# Redesigning a minibinder against UPF0262 protein DA69_07860

Target, UPF0262 protein DA69_07860 (possibly one domain of it): MSATHKLTAIEIDNASLPAATAEIEHERRVAIFDLVEQNRFVPEGAAGGPYALKLSSQDNRLAFEITGPDFSRTHVLSLTPMKTVIRDYGLICESYYEALRGSSPSQIESVDMGRRGLHNEGAALLKARLEGKVEMDQETARRLFTLVCALYRRG

Starting binder, a 69-residue minibinder: SLRDEVRRELDRIERVLNRMRPGPELKQARLVYRIARRLLEKQPGVPAEELSDAVGALAAFVDEAAARQ

In silico complex, binder last:
Amino acid sequence: MSATHKLTAIEIDNASLPAATAEIEHERRVAIFDLVEQNRFVPEGAAGGPYALKLSSQDNRLAFEITGPDFSRTHVLSLTPMKTVIRDYGLICESYYEALRGSSPSQIESVDMGRRGLHNEGAALLKARLEGKVEMDQETARRLFTLVCALYRRG
Amino acid sequence: SLRDEVRRELDRIERVLNRMRPGPELKQARLVYRIARRLLEKQPGVPAEELSDAVGALAAFVDEAAARQ
């Protein structure tokens, strides 16, 4: 019997988001693939999955439309509390890749530790915002946070 | 405490950053500084030793960059 509390499909409502470059679209597809490949995703009140998730954005809010067997629920979250973390995660990831190309070991380590720390903070914030709505393990929350950051990245 | 030592070192790093000339190194250092400060102040679950290591690496980078100016 396959595990039932998992996402098996994720769709993005592109019309609700800023136009994306081909590079950003690729990053979104990779983040979706990674998240779907292995996750624990338990919506409040659901008897079991698998689940599909549709993400859409309006007025600085992110809508999580969840569907499963005899289950449908939409949660709308303000991203205002996460705007700084989302922005800085994008910036530190860029700095990390720049550092790998030619920086000293101390510079690389400093940026990498900051990147990992902020990633974990972003995941924790997302889990907290979804508390009582969706239960996720830490790795699922980290991967979902990466996807959320990719939704708001501009080229 | 170790976290107090980290806080003092971040205060020192900030003073160095405030005297550095604008440029790519300052921009990167300020980003890492901001993140480290946030983790120290907002994330009590981050072990103080990890913060100390990260801030030590930041200090080395910042001091080296400032010396080149």
């Amino acid at each position: 019997m396959s595990a039932t509390h998992k996402l098996t499909a994720i769709e993005i409502d592109n019309a609700s988001l800023p136009a994306a470059t081909a590079e950003i679209e690729h990053e979104r597809r990779v983040a979706i693939f990674d998240l779907v490949e292995q996750n624990r995703f338990v919506p409040e009140g659901a008897a079991g999955g698998p689940y599909a998730l549709k993400l859409s954005s309006q007025d600085n809010r992110l809508a999580f439309e969840i569907t499963g067997p005899d289950f449908s629920r939409t949660h709308v979250l303000s991203l205002t509390p996460m705007k700084t973390v989302i922005r800085d995660y994008g910036l530190i990831c860029e700095s990390y890749y720049e550092a790998l190309r030619g920086s000293s070991p101390s510079q690389i380590e400093s940026v990498d530790m900051g990147r990992r720390g902020l990633h974990n903070e972003g995941a924790a914030l997302l889990k907290a915002r979804l508390e009582g709505k969706v239960e996720m393990d830490q790795e699922t929350a980290r991967r979902l946070f990466t996807l959320v950051c990719a939704l708001y990245r501009r080229g | 405490s170790l976290r107090d030592e980290v806080r003092r070192e971040l205060d020192r790093i900030e003073r160095v950053l405030n005297r550095m000339r604008p440029g790519p190194e300052l921009k990167q250092a300020r980003l890492v500084y901001r993140i480290a400060r946030r983790l120290l102040e907002k994330q009590p679950g981050v072990p103080a030793e990890e913060l100390s290591d990260a801030v030590g690496a930041l200090a080395a980078f910042v001091d080296e960059a400032a010396a080149r100016q």

Nobody has measured binding for any of these designs; the structures and the outcomes alike are computed predictions.

## Q43→N

What is the expected binding outcome of Q43→N, in the loop between the binder's helices 2 and 3, relative to the starting design?

Binding is likely improved. In the starting design, the binder's Q43 rests against the target's E121 without a hydrogen bond. N43 keeps that packing and adds a hydrogen bond to E121. Asparagine carries the same amide group on a shorter side chain, and that shorter reach probably suits this spot better. N43 is carried forward, and this variant becomes the best design so far.

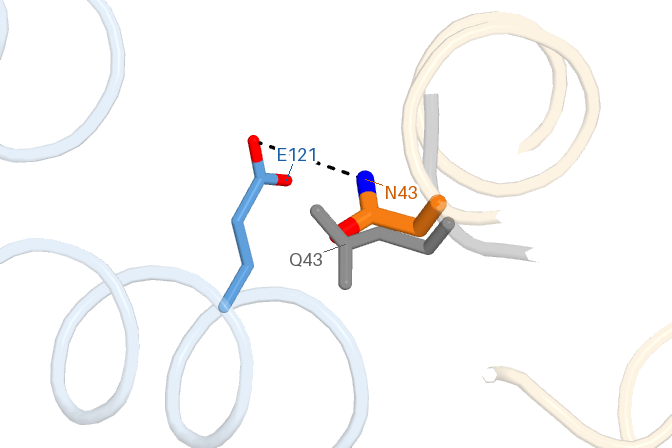
Close-up of Q43→N, with the old side chain in gray, the new one in orange and the target's E121 in blue. Throughout, dashed lines are the polar contacts of just the one model drawn; some don't hold up in repeat predictions, and the text doesn't count them.

## Q28→E

Does the Q28→E variant, changed in the binder's helix 2, gain or lose affinity for the target?

It is predicted to lose affinity. The mutation swaps a neutral amide for a negative charge of similar size, yet the local contacts hardly change: Q28 and E28 both pack on the target's S95, Q107 and V111, and both hydrogen-bond to Q107. The differences lie elsewhere. The binder's L31 gains packing on the target's D88, while N43 loses its packing and its hydrogen bond at E121. Losing the N43 contacts may explain the drop, but the model doesn't prove it. Q28 stays.

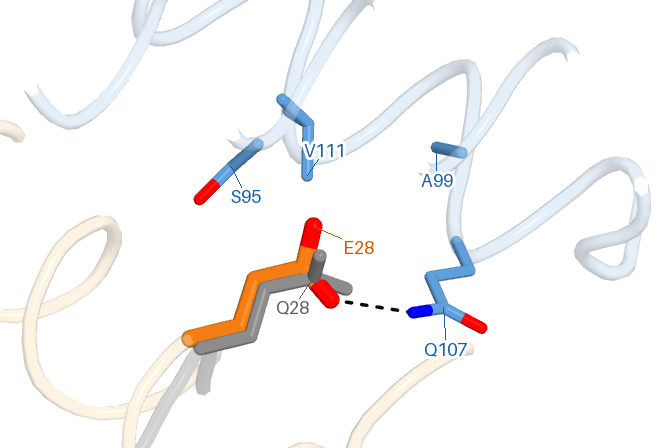
Close-up of Q28→E, with the target's S95, A99, Q107 and V111.

## L31→K + I35→R + A54→G + A60→S

Would you expect L31→K + I35→R in helix 2, together with A54→G + A60→S in helix 3, to help this binder engage the target?

No, the combination is predicted to hinder engagement severely. Beforehand, the binder's L31 packs on the target's L91 and I92, I35 packs on I92, G114 and L118, and A54 packs on M113, while A60 has only marginal contact with S106. The model cannot place the variant reliably, so its new contacts can't be read. A likely reason for the fall is that two positive charges replace greasy side chains that sat against largely nonpolar target residues. The mutations came together, so no single one can be blamed. The best design so far is still the one with N43.

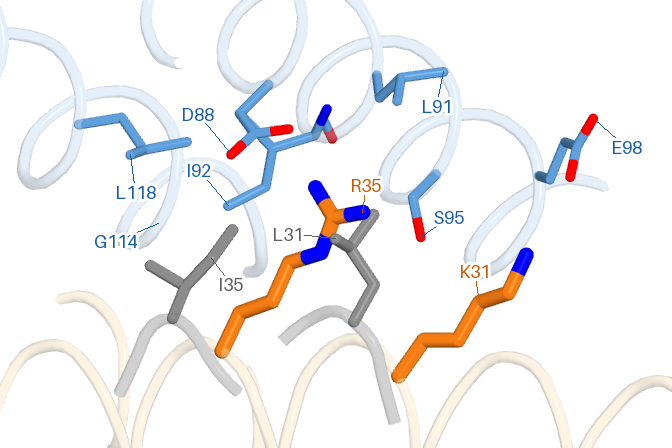
Close-up of L31→K and I35→R, with the target's D88, L91, I92, S95, E98, G114 and L118.

## A54→V

If A54→V, in helix 3, were the only difference from the best design so far, would predicted binding remain the same?

No, it would be expected to increase. The binder's A54 already packs on the target's M113, and V54 does the same with a larger nonpolar side chain. More greasy surface against M113 is a plausible reason for the gain. Contacts also appear elsewhere on the binder: L31 with the target's D88, R38 with V85, and F61 with S110. V54 joins N43 in the best design so far.

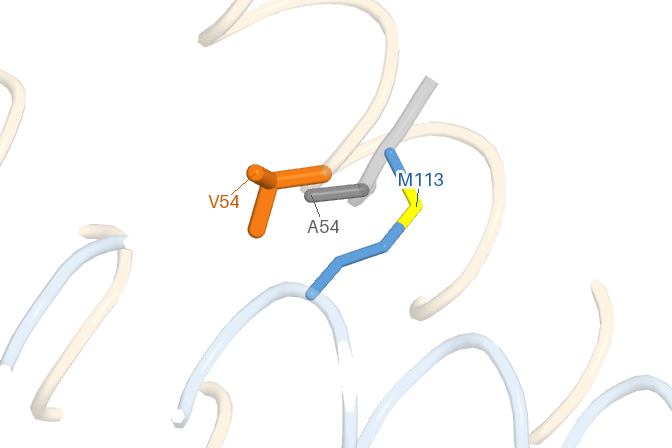
Close-up of A54→V, with the target's M113.

## V32→E + D53→E + F61→E

Should V32→E in helix 2, combined with D53→E + F61→E in helix 3, be considered a gain-of-binding variant?

No, the prediction is a large loss of binding. In the best design so far, the binder's V32 packs on the target's S110 and V111, D53 on M113, and F61 on S106, Q107 and S110. With all three mutations, the model offers no trustworthy arrangement at the interface. D53→E keeps its charge, whereas the other two put a negative charge where a nonpolar side chain had been packing, which probably costs more. Still, the round doesn't separate their effects. None of the three is kept.

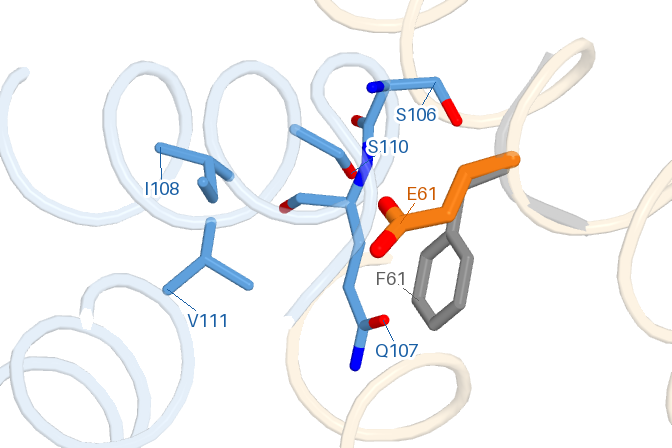
Close-up of F61→E, laid onto the earlier design's pose, with the target's S106, Q107, I108, S110 and V111.

## E41→D

Is predicted binding to the target preserved in the E41→D variant, changed near the end of helix 2?

Yes, it is essentially preserved. Neither E41 nor D41 makes a lasting contact with the target. The mutation shortens the side chain slightly and keeps its negative charge, so a neutral result is unsurprising at a position that takes no direct part in the interface. The best design so far keeps E41.

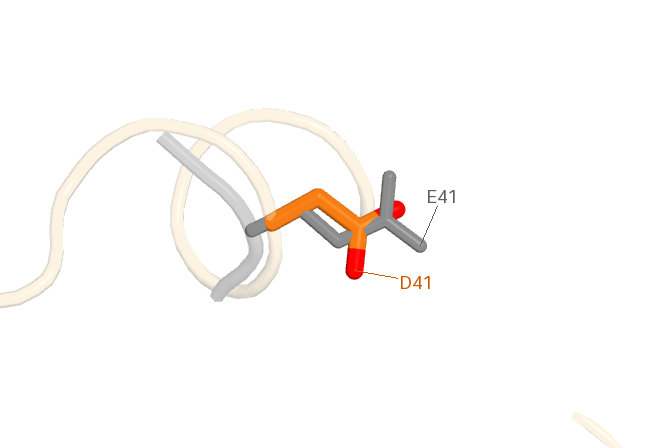
Close-up of E41→D, where no target residue is near enough to be drawn.

## F61→Y

What is the expected binding outcome of F61→Y, a single mutation in helix 3, relative to the best design so far?

Binding is likely to be much impaired. The binder's F61 packs on the target's S106, Q107 and S110. Y61 keeps the packing on S106 and Q107 and gains a hydrogen bond to Q107, but loses S110; farther away, L31 loses its packing on D88. The added hydroxyl makes the ring larger and more polar, and accommodating it may disturb the surrounding fit. A new hydrogen bond evidently doesn't guarantee a better prediction. F61 stays.

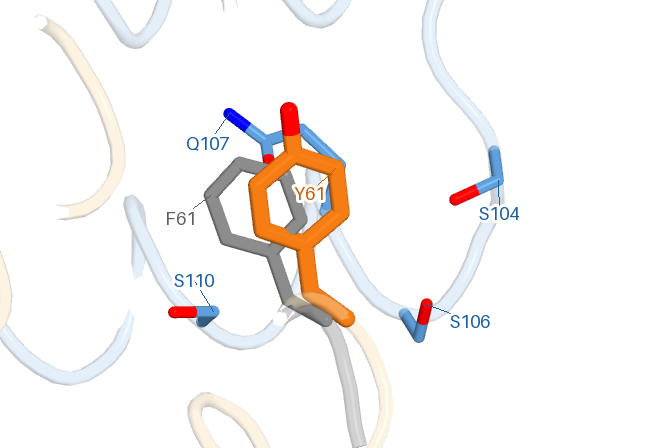
Close-up of F61→Y, with the target's S104, S106, Q107 and S110.

## V32→I + L39→F + V54→F + F61→Y

Does a variant with V32→I + L39→F in helix 2 and V54→F + F61→Y in helix 3 gain or lose affinity for the target?

It is predicted to gain affinity, even though it includes the F61→Y change that did badly alone. I32 keeps V32's packing on the target's S110 and V111. F39 packs on G117 and L118, where L39 had touched G117 and E121. F54 reaches S110 and G114 as well as M113, while Y61 packs on S106 and Q107. There are losses too: the binder's I35 no longer packs on G114, and N43 loses its contacts with E121.

Larger nonpolar side chains at 32, 39 and 54 may together fill the interface better and make Y61 tolerable, but the round can't divide the credit. All four mutations are carried forward in the new best design so far.

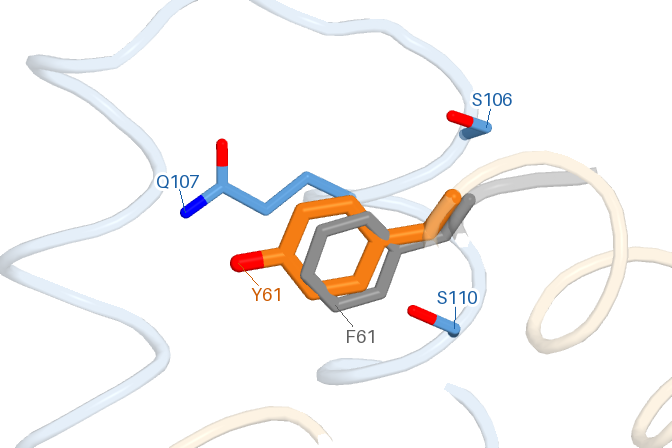
Close-up of F61→Y within the combined variant, with the target's S106, Q107 and S110.

## Q28→G + D53→E + F54→Y + Y61→D

Would you expect Q28→G in helix 2, with D53→E + F54→Y + Y61→D in helix 3, to help this binder engage the target?

No, it is predicted to hinder engagement badly. Before the change, the binder's Q28 packs on the target's S95, Q107 and V111 and hydrogen-bonds to Q107. F54 packs on S110, M113 and G114, Y61 packs on S106 and Q107, and D53 only grazes M113. The variant's pose is too uncertain to show what replaces these contacts. Glycine has no side chain to offer at 28, and aspartate lacks the aromatic ring that packed at 61, so either could plausibly contribute. The shares remain unknown, and the best design so far is unchanged.

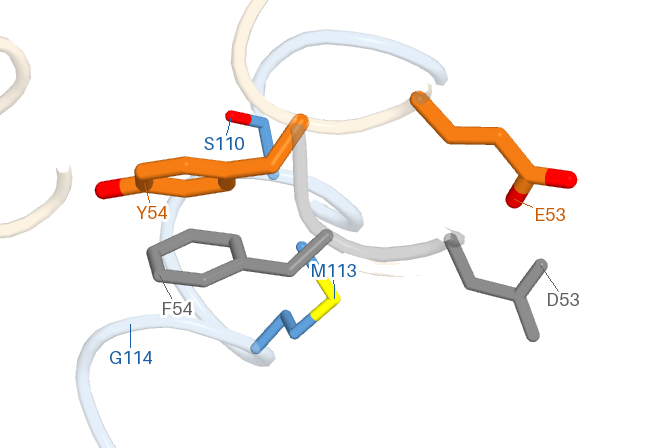
Close-up of D53→E and F54→Y, with the target's S110, M113 and G114.

## V6→A + Q28→E + E50→Q

If V6→A in helix 1, Q28→E in helix 2 and E50→Q in helix 3 were the only differences from the best design so far, would predicted binding remain the same?

No, it would be expected to increase. Position 6 has no lasting target contact before or after. At position 28, glutamate keeps the packing on the target's S95, Q107 and V111 and the hydrogen bond to Q107, and gains a hydrogen bond to S95. At position 50, a faint contact with M113 gives way to an equally faint one with G117.

The extra S95 hydrogen bond is a reasonable candidate for the gain, but Q28→E alone was predicted to hurt in an earlier background. Its value may therefore depend on the surrounding residues, or the other mutations may matter. A6, E28 and Q50 all enter the best design so far.

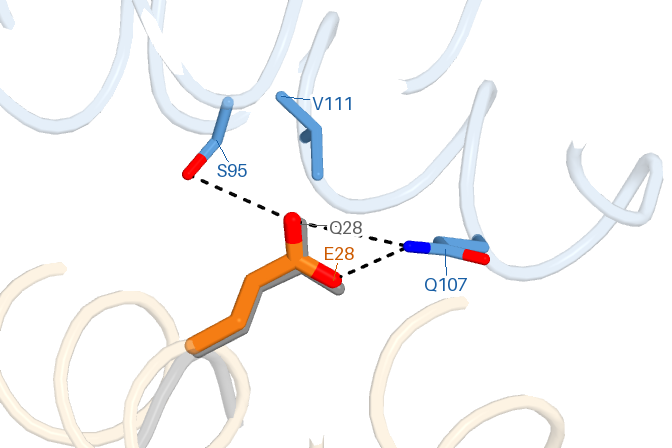
Close-up of Q28→E, with the target's S95, Q107 and V111.

## R34→K + I35→V + Y61→M

Should R34→K + I35→V in helix 2, joined by Y61→M in helix 3, be considered a gain-of-binding variant?

No, it is predicted to lose a great deal of binding. K34 preserves the salt bridge that R34 makes with the target's D88, and it also sits near the like-charged R87, as R34 did. The other positions change more. I35 packs on I92 and L118, while V35 packs on G114 instead. Y61 packs on S106 and Q107, but M61 keeps only Q107. The binder's E28 also loses its hydrogen bond to S95. Less nonpolar bulk at 35 and no aromatic ring at 61 are likely contributors, though they weren't tested apart. R34, I35 and Y61 remain.

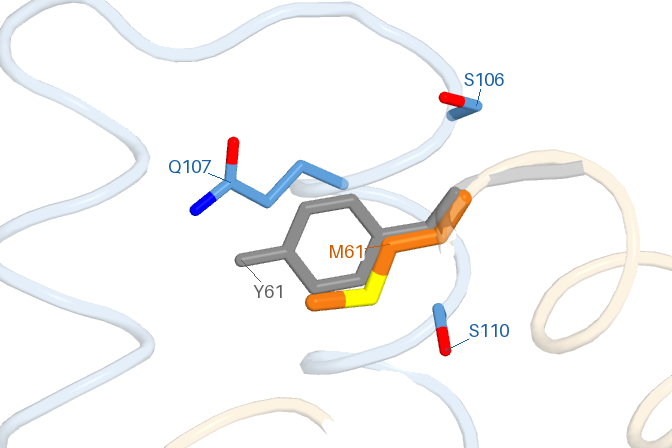
Close-up of Y61→M, with the target's S106, Q107 and S110.

## R34→F + A57→K + L58→M + E64→N

Is predicted binding to the target preserved in a variant with R34→F in helix 2 and A57→K + L58→M + E64→N in helix 3?

No, it is greatly reduced. In the best design so far, the binder's R34 forms a salt bridge with the target's D88, A57 packs on E109 and S110, and E64 hydrogen-bonds to S106; L58 has little contact with S110. The variant's position on the target can't be modelled with confidence. Phenylalanine cannot replace arginine's charge opposite D88, which is one plausible cost among several untested ones. All four mutations are dropped.

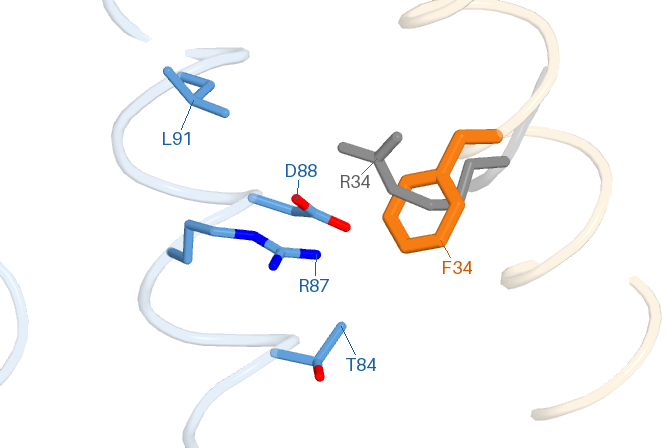
Close-up of R34→F, laid onto the earlier design's pose, with the target's T84, R87, D88 and L91.

## E28→H

What is the expected binding outcome of E28→H, a single mutation in helix 2, relative to the best design so far?

Binding is likely to be far weaker. The binder's E28 packs on the target's S95, Q107 and V111 and hydrogen-bonds to S95 and Q107. H28 still packs on S95, but loses the rest and forms a hydrogen bond to E98 instead. The ring's different shape appears to turn this position away from Q107 and V111, and the new bond doesn't make up for it in the prediction. E28 stays.

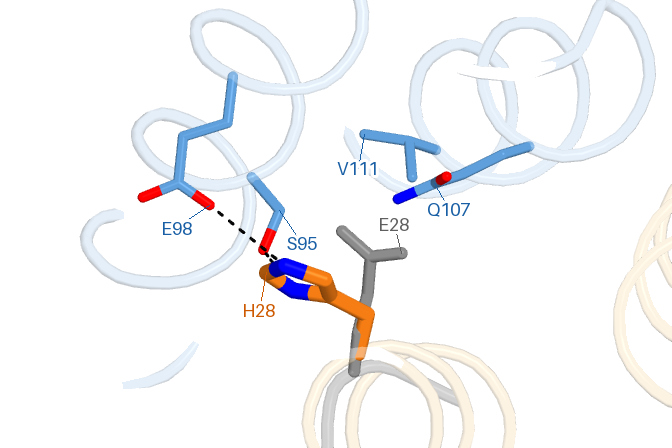
Close-up of E28→H, with the target's S95, E98, Q107 and V111.

## F39→Q + F54→Y + Y61→F

Does the variant with F39→Q in helix 2 and F54→Y + Y61→F in helix 3 gain or lose affinity for the target?

It is predicted to lose much of its affinity. F39 packs on the target's G117 and L118, whereas Q39 keeps only G117. Positions 54 and 61 retain their listed contacts, with M113 and G114 and with S106 and Q107 respectively. The binder's D53 gains packing on M113, while E28 loses its hydrogen bond to S95. Replacing an aromatic ring with a polar amide beside L118 may be part of the cause, but the contacts don't fully explain so large a drop. The best design so far keeps F39, F54 and Y61.

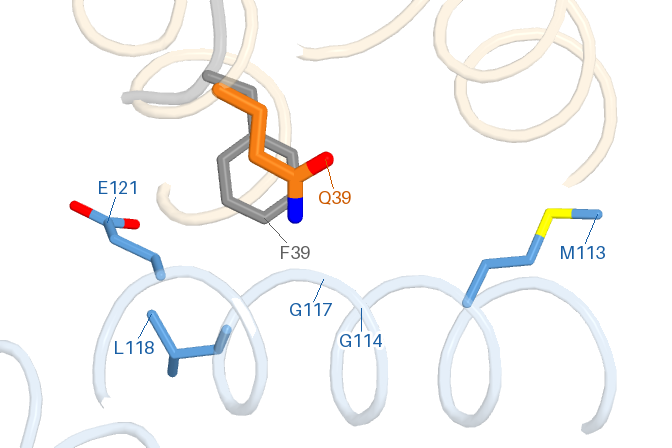
Close-up of F39→Q, with the target's M113, G114, G117, L118 and E121.

## I32→V

Would you expect I32→V, a single mutation in helix 2, to help this binder engage the target?

No, predicted engagement seems about the same. I32 and V32 both pack on the target's S110 and V111. Valine is slightly smaller but still branched and nonpolar, so it probably meets the same need. I32 is retained.

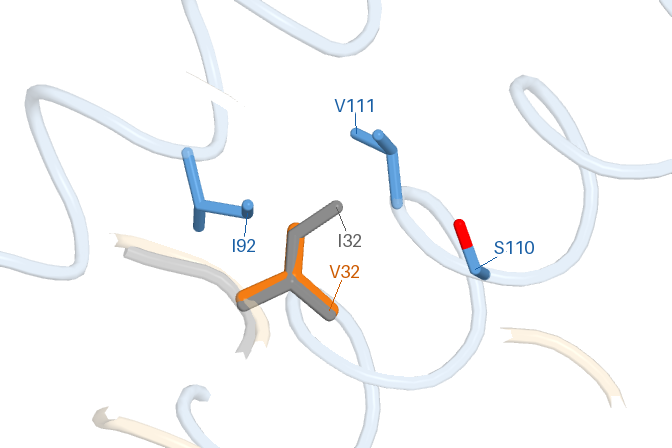
Close-up of I32→V, with the target's I92, S110 and V111.

## L31→V + R38→L + F39→A

If L31→V + R38→L + F39→A, all in helix 2, were the only differences from the best design so far, would predicted binding remain the same?

No, it would be expected to fall sharply. Beforehand, the binder's L31 packs on the target's D88, L91 and I92; R38 packs on E121 and forms a salt bridge with it; and F39 packs on G117 and L118. No dependable pose emerges for the variant. It gives up a charge pair and trims nonpolar bulk at two positions, any of which could weaken the interface. Their separate effects are unknown, and none is carried forward.

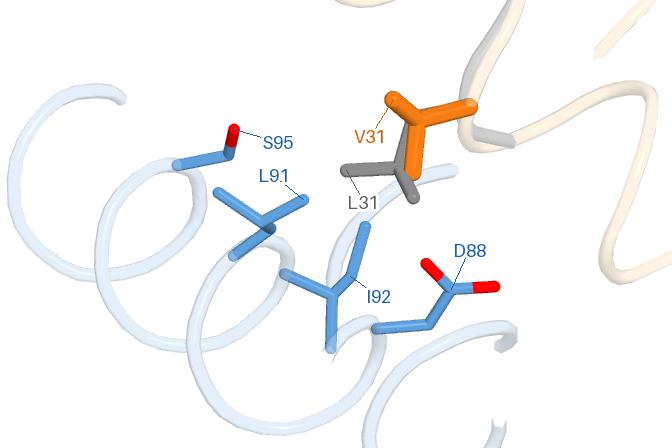
Close-up of L31→V, laid onto the earlier design's pose, with the target's D88, L91, I92 and S95.

## E28→Y

Should E28→Y, a single mutation in helix 2, be considered a gain-of-binding variant?

No, it is predicted to lose binding by a wide margin. Y28 still packs on the target's S95, Q107 and V111, and its side chain hydrogen-bonds to S110 and to the backbone of Q107 and V111. It loses E28's hydrogen bond to S95, however, and the neighboring I32 shifts its packing from S110 to I92. Tyrosine's bulk probably forces this rearrangement, so even a well-connected side chain can come at a cost. E28 stays.

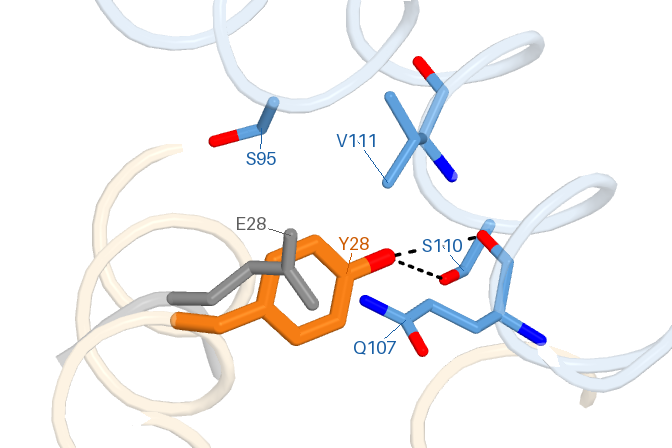
Close-up of E28→Y, with the target's S95, Q107, S110 and V111.

## The final design

Which design finishes as the overall best? It is the one made by V6→A + Q28→E + E50→Q, built on the earlier accepted mutations. It is predicted to bind far better than the starting design, with a confidently modelled interface.

Final binder: SLRDEARRELDRIERVLNRMRPGPELKEARLIYRIARRFLEKNPGVPAEQLSDFVGALAAYVDEAAARQ

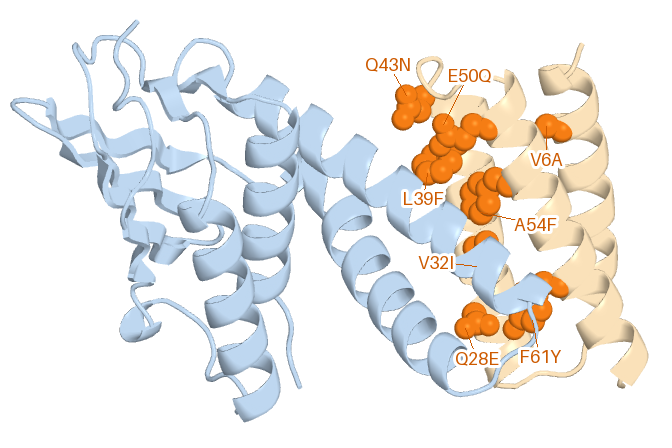
The whole final complex, with the target in pale blue, the binder in pale orange, and the side chains that differ from the start as orange spheres.

## What does this target want from a binder?

The predictions favor a nonpolar stripe along the binder's helix 2, bordered by well-placed charges. L31 and I35 meet the target's L91, I92 and L118, and the variants that changed them all fared badly, though always alongside other mutations. Position 32 accepts valine or isoleucine about equally beside V111; glutamate there appeared only in a failed combination.

Positions 39 and 54 seem to suit phenylalanine, facing G117 and L118 and facing M113 and G114. The evidence for that ring is shared with other mutations, but the gain from alanine to valine at 54 was seen alone. Position 61 favors an aromatic side chain near S106 and Q107. Whether phenylalanine or tyrosine is better appears to depend on its neighbors.

R34 and R38 pair with the target's acidic D88 and E121. Keeping those positive charges looks prudent, although no round tested either position alone. In the loop, a short amide, N43, is favored over glutamine beside E121.

Position 28 needs the most care. In the final background, glutamate is favored over histidine or tyrosine near S95 and Q107, yet it looked worse than glutamine in an earlier one.

What should be avoided? The predictions advise against placing charges in the nonpolar stripe, trimming its larger side chains, or trusting a new hydrogen bond that disturbs the packing around it.